User: What surface does this minibinder cover on its target, an Actinomycetes N-acetyltransferase?

Target: MTATDQGRTLLRDGRTLTWERTSWDDPRGEALRTAMDAEIGPRYATLRGDSPRPAPPTTEDVAFLLLALVDGEVAATGTLRRLPDRWEVKRLFIDAGHRRLGLASAVLEQLEEGAREQGATELFLQTGNRQPEAIALYERQGWERVPVFAPYDPADGISVCFRKPLPA

Starting binder: MRVYRTLKEIYEELLEKAREEGVTFEEFKEAFDETLKENGIDVDMNEEAFRYWYDQLMDGVTFDDLIEDVVHE

Co-folded model of the target and the binder:
């Protein structure tokens, strides 16, 4: 038996990428999400204010939180959750010290595979209109724009939504 | 003959210009914003978002590497 086939990958700088699926409340995920909020928040400060927000993911609706580990250090995260009528990717973030390694597309591929394992035939996400880098990544990775879907508000002036088919 | 440029194409053009002669923030912002509008991309970038992209450009970061730095809400 080979050592875990679940993603021992050599990165272009020679470091080793491995994967861990864990729960939504894992403190490592919380730390990355806190860093994410601090980094991206200023882009939206004048738009969002105190407007109501969709309920965040919970331990009950999250299938798993994914961690990318680079030489054993937590480097990136993403989340697969179930909405009432669809599978959704949430909270994709790459630690500032682990960028330019292809980790965002790698996290997406792992989440797509996890969604297939759940029987998903398509996957959705929402991002913000002040993140052209995210929009460009999703388009490059085969995601297509779709109308804003619940629980996001089409009138919020922020939401950009995508769908990707997951053929078997 | 004129065709609409993609975000990648304008970014890589500006990256080469930055290497050869420099690019100001205002020059970057004008060109990039125009390209967004030409492509019908409904993106409302503010100063912080333009500054982030500009800083990456001036550091010599390629478009493909830049978009791998994704932050997603």
């Amino acid at each position: 038996m080979t050592a875990t086939d679940q993603g021992r990958t050599l990165l272009r700088d020679g470091r080793t990428l491995t994967w861990e699926r864990t729960s939504w409340d894992d403190p490592r995920g919380e730390a990355l999400r806190t860093a994410m909020d601090a980094e991206i928040g200023p882009r939206y400060a004048t738009l969002r204010g105190d407007s109501p927000r969709p309920a965040p993911p919970t331990t009950e609706d999250v299938a798993f939180l994914l961690l990318a580990l680079v030489d054993g250090e937590v480097a990136a995260t993403g989340t697969l959750r179930r909405l009432p009528d669809r599978w959704e990717v949430k909270r994709l973030f790459i630690d500032a010290g682990h960028r330019r390694l292809g980790l965002a597309s790698a996290v997406l591929e792992q989440l797509e595979e996890g969604a297939r394992e759940q029987g998903a035939t398509e996957l959705f996400l929402q991002t913000g209109n002040r993140q052209p880098e995210a929009i460009a990544l999703y388009e490059r990775q085969g995601w297509e724009r779709v109308p804003v879907f619940a629980p996001y508000d089409p009138a919020d002036g922020i939401s950009v939504c995508f769908r990707k088919p997951l053929p078997a | 003959m004129r065709v609409y440029r993609t975000l990648k194409e304008i970014y890589e053009e500006l990256l080469e210009k930055a290497r050869e002669e420099g690019v100001t923030f205002e020059e970057f912002k004008e060109a990039f914003d125009e390209t967004l509008k030409e492509n019908g991309i409904d993106v409302d970038m503010n100063e912080e978002a333009f500054r982030y992209w500009y800083d990456q450009l001036m550091d010599g970061v390629t478009f493909d590497d830049l978009i791998e730095d994704v932050v997603h809400e």

Model: It covers helices and arginine-bearing loops, and its tail reaches the target's strands. All structures and binding effects here are inferred by computation, not observed.

User: Binder M1 has no stable target contact. Should M1G bind worse than the start?

Model: No, it is predicted to bind far better and becomes the working design. G1 only grazes target E139, but the backbones of binder R2 and V3 now hydrogen-bond to E139, and V3 meets target I135. Removing the side chain probably lets this end settle closer.

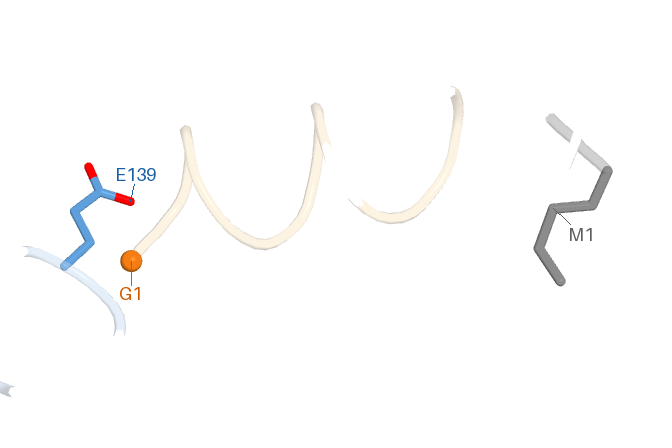
M1G near target E139, with the old side chain gray, the new orange and target residues blue. Each close-up shows one of several predicted models, with close polar atoms joined by dashes; the text goes by what most predictions agree on, which may be fewer bonds.

User: Is the binder improved by V43Q+N46Y+Y52D+V71N? On the target, the old residues respectively touch P132, hydrogen-bond to R43, graze R99 and E133, and pack against M36, I40 and F93.

Model: It appears not; predicted binding worsens greatly. No reliable pose emerges to explain why.

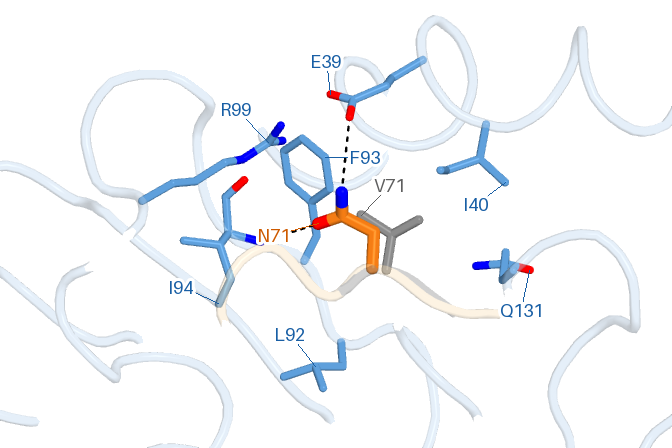
V71N near target I40, F93 and Q131.

User: Binder E73 sits near target D37, a like charge, and its backbone hydrogen-bonds to target K90 and R91. Would E73Q tighten or loosen the grip?

Model: Loosen it greatly, by prediction. Q73 barely reaches the target, and losing those backbone bonds may outweigh any relief from repulsion.

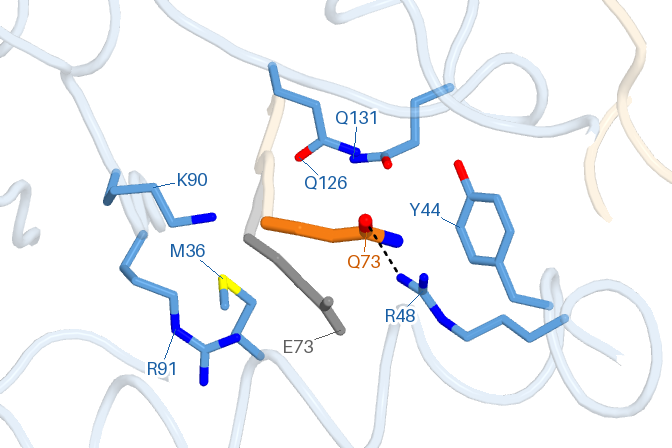
E73Q near target M36, K90 and R91.

User: Does D44E+A49V+D69N+H72Q disrupt association? Binder D44 pairs with target R130, A49 touches target R43, D69 touches target R99, and H72 hydrogen-bonds to target V89, R91, L92 and Y138.

Model: No, predicted association is promoted, and all four join the working design. E44 keeps its salt bridge, V49 adds packing against target P132, and Q72 trades the Y138 hydrogen bond for one to target Q126's backbone. The added packing or new bond may help, but no mutation is isolated.

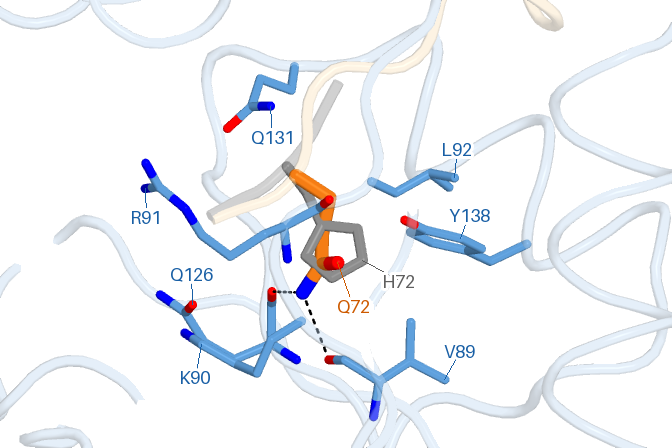
H72Q near target V89, Q126 and Y138.

User: Binder V70 nestles among target L92, A104, A134 and L137. Should V70M bind worse than the working design?

Model: No, predicted binding is about the same, so V70 stays. Methionine also reaches target E133 and Y138, but valine apparently satisfies this hydrophobic pocket already.

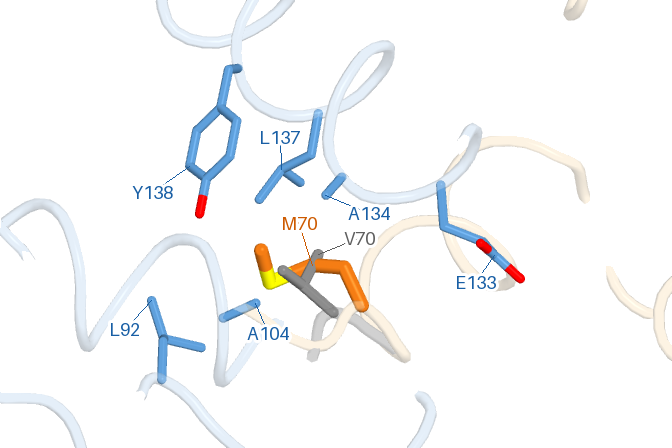
V70M among target L92, A104, A134 and L137.

User: Is the binder improved by Q56E+V70N+Q72I+E73G? Its Q56 hydrogen-bonds to target R100, V70 occupies that pocket, and Q72 and E73 bond to target R91's backbone.

Model: It appears not; computed binding is far worse. The pose shifts, N70 touches only target E133, and I72 moves to target I40 and F93. Polar asparagine may suit the pocket poorly, though the other mutations could contribute.

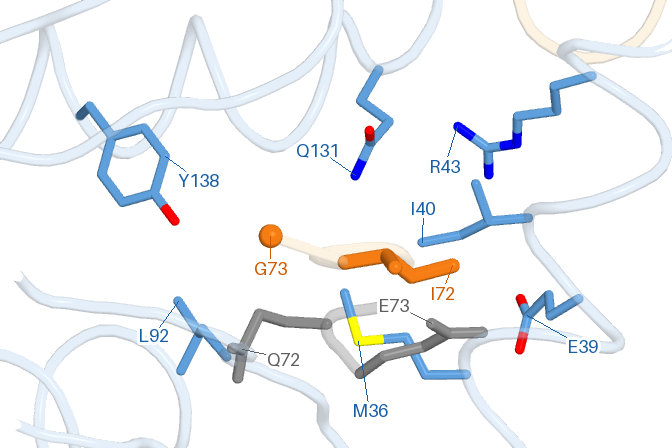
Q72I+E73G near target I40, L92 and Q131.

User: Would E73G alone, removing a side chain that touches target M36, tighten or loosen the grip?

Model: Neither, the prediction suggests, so E73 stays. Unlike glutamine earlier, glycine keeps the bonds to target K90 and R91, implying that backbone placement matters more here than charge.

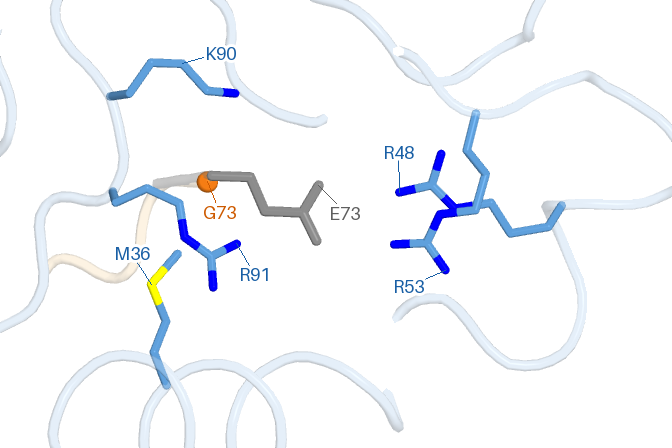
E73G near target M36, K90 and R91.

User: Does V3I+F50L+W53M+Q72I disrupt association? Binder V3 touches target I135 and E139, F50 has no stable contact, W53 touches target P132 and bonds to target E133, and Q72 bonds to target V89 and Q126.

Model: Yes, modelled association weakens. I3 keeps valine's contacts, but M53 only brushes P132, and I72 lacks side-chain hydrogen bonds. Either loss could be responsible.

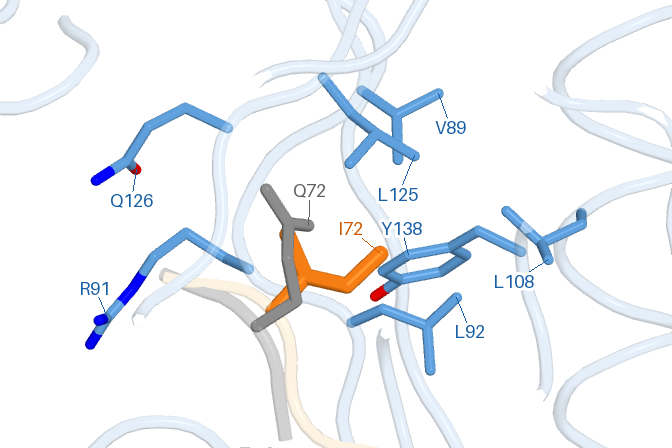
Q72I near target V89, L92 and Q126.

User: Binder M45, in a loop, rests against target P132. Should M45L bind worse?

Model: Yes, it is predicted to bind worse than the working design. Leucine still touches P132, so the contacts do not explain the drop.

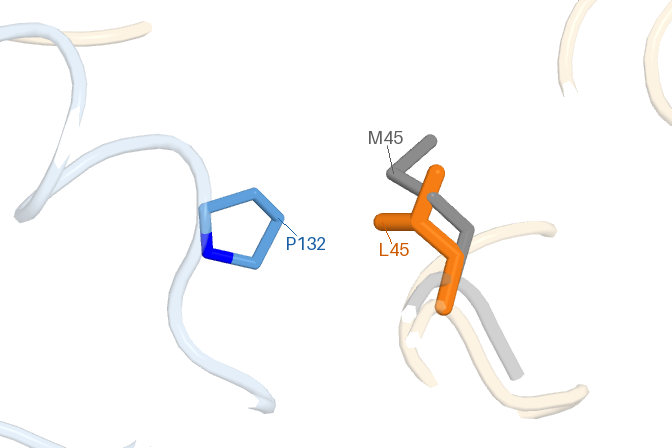
M45L beside target P132.

User: Binder V71 lies against target M36, I40 and F93. Is V71S an improvement?

Model: It appears not; predicted binding hardly changes, and V71 stays. Serine loses F93 but keeps the other two and a backbone bond to target Q131, which may suffice.

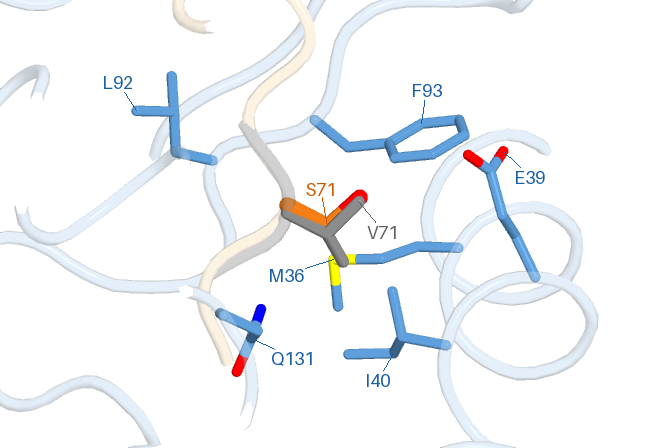
V71S near target M36, I40 and F93.

User: Would Y52E+D65N+E68L+E73Q tighten or loosen the grip? Binder Y52 skims the target, D65 pairs with target R12, E68 bonds to target A104, S105 and R140, and E73 holds target K90 and R91.

Model: Loosen it greatly, in the model. The pose shifts, and although E52 pairs with target R100, the bonds you name disappear. Leucine cannot replace glutamate's polar contacts, which is one plausible cause; E73Q is also unfavorable alone.

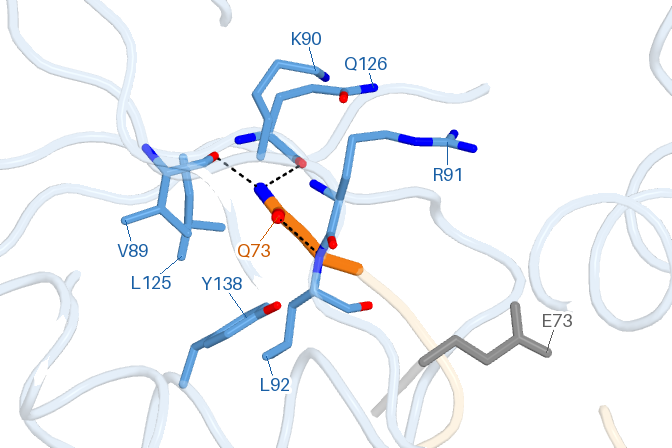
E73Q near target K90, R91 and L92.

User: Binder Q56, in the third helix, hydrogen-bonds to target R100. Does Q56E alone disrupt association?

Model: No, predicted association is essentially unaffected, and Q56 stays. E56 forms a salt bridge with R100, perhaps offset by binder D65 losing contact with that arginine.

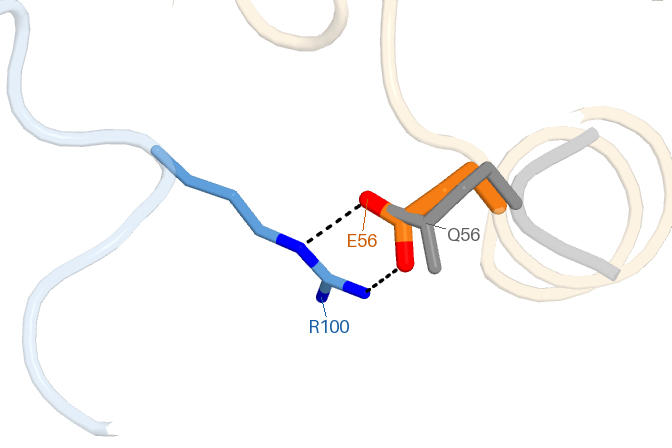
Q56E beside target R100.

User: Should E44W+D64F+E68H+E73W bind worse? Binder E44 pairs with target R130, D64 and E68 pair with target R140, and E73 touches target M36.

Model: Yes, far worse by prediction, with no dependable pose. Replacing four acids with bulky rings probably sacrifices salt bridges and may crowd the interface.

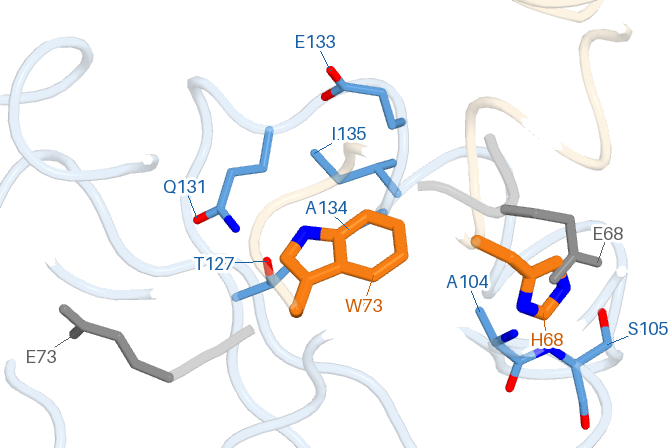
E73W+E68H overlaid on the earlier pose, with target A104, S105 and Q131.

User: Binder D65, in the fourth helix, pairs with target R12 and touches target R100. Is the binder improved by D65E?

Model: It appears not; computed binding is similar, so D65 stays. The longer acid pairs with R100 instead, seemingly an even trade.

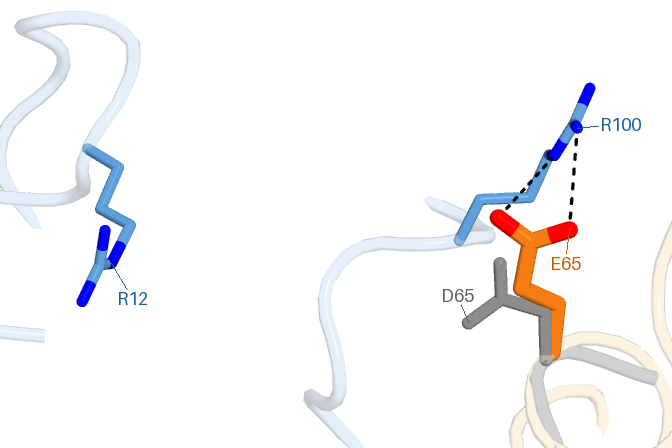
D65E with target R12 and R100.

User: Would D42H+D59Q+L66P+V71I tighten or loosen the grip? On the target, the old residues respectively pair with R145, graze R100, graze E133, and touch M36, I40 and F93.

Model: A much looser grip is predicted. The pose is uncertain, so causes are speculative, but proline could break the binder's fourth helix.

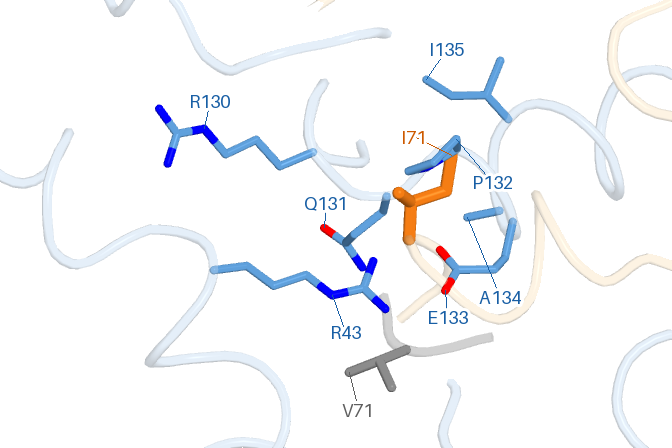
V71I overlaid on the earlier pose, with target Q131, P132 and E133.

User: Does R2Y+D64Y+D65T+E68D disrupt association? Binder R2 bonds to target E139, D64 to target R140, D65 to target R12, and E68 to target A104, S105 and R140.

Model: Yes, modelled association is severely disrupted. All those bonds vanish, and D68 touches only target G102. Aspartate may be too short to reach glutamate's partners, though its effect is not isolated.

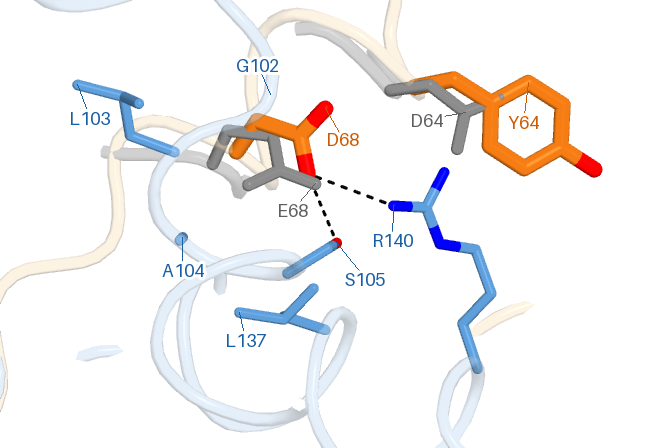
E68D+D64Y near target G102, S105 and R140.

User: Binder N69, at the base of the tail, touches target R99. Should N69I bind worse?

Model: Yes, predicted binding is far worse. I69 adds contact with target E133, but binder Q72 loses its bond to target Q126, and binder E73 its bond to target R91. The branched side chain may pull the tail out of position.

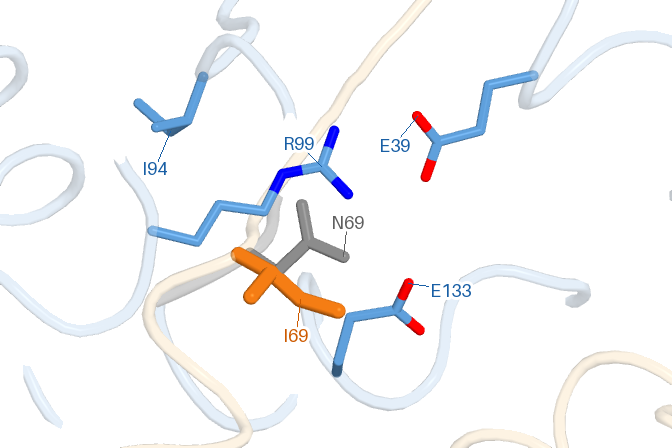
N69I near target R99 and E133.

User: Is the binder improved by V49E+F63I+L66E+E68Q? On the target, the old residues respectively touch R43 and P132, touch A136, graze E133, and bond to A104, S105 and R140.

Model: It appears not; expected binding falls sharply, and no trustworthy pose results. Charging two hydrophobic positions or neutralizing binder E68 could contribute.

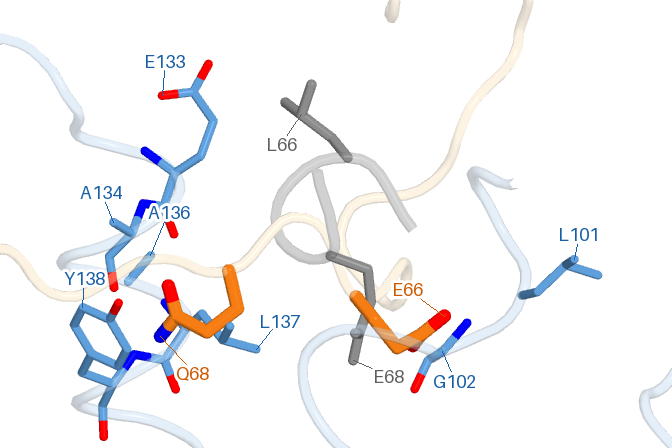
E68Q+L66E overlaid on the earlier pose, with target G102, E133 and L137.

User: Which design is best overall?

Model: The one carrying M1G+D44E+A49V+D69N+H72Q, predicted to bind far better than the start, with a confidently modelled interface.

Its sequence: GRVYRTLKEIYEELLEKAREEGVTFEEFKEAFDETLKENGIDVEMNEEVFRYWYDQLMDGVTFDDLIENVVQE

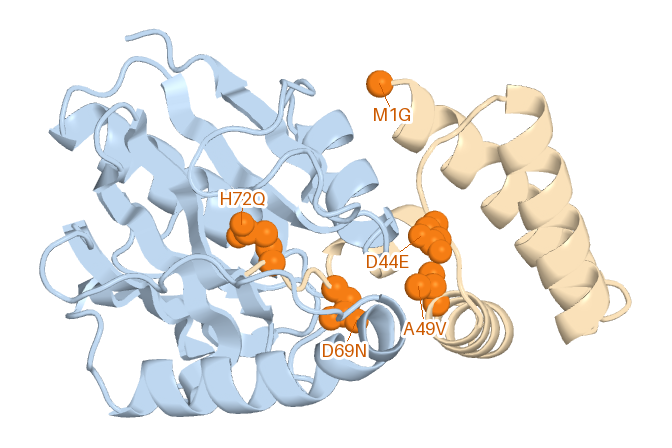
The final complex, target pale blue and binder pale orange, with mutated side chains as orange spheres.

User: What does this target want from a binder?

Model: The predictions favor glycine at binder position 1, with the neighboring backbone bonded to target E139, and a tail whose backbone pairs with target R91 and L92. In that tail, they favor valine or methionine at 70 and a hydrogen-bonding side chain at 72, while tolerating serine at 71 and glycine at 73.

They also favor binder acids at 44, 64, 65 and 68 facing target arginines, especially glutamate at 68, and binder V49 and W53 against target P132. These preferences, like that at 72, rest on combined mutations.

They argue against M45L, N69I and E73Q, and against stripping several acids at once. Above all, they disfavor changes that cost the tail its backbone hydrogen bonds, even when a new side-chain contact is gained.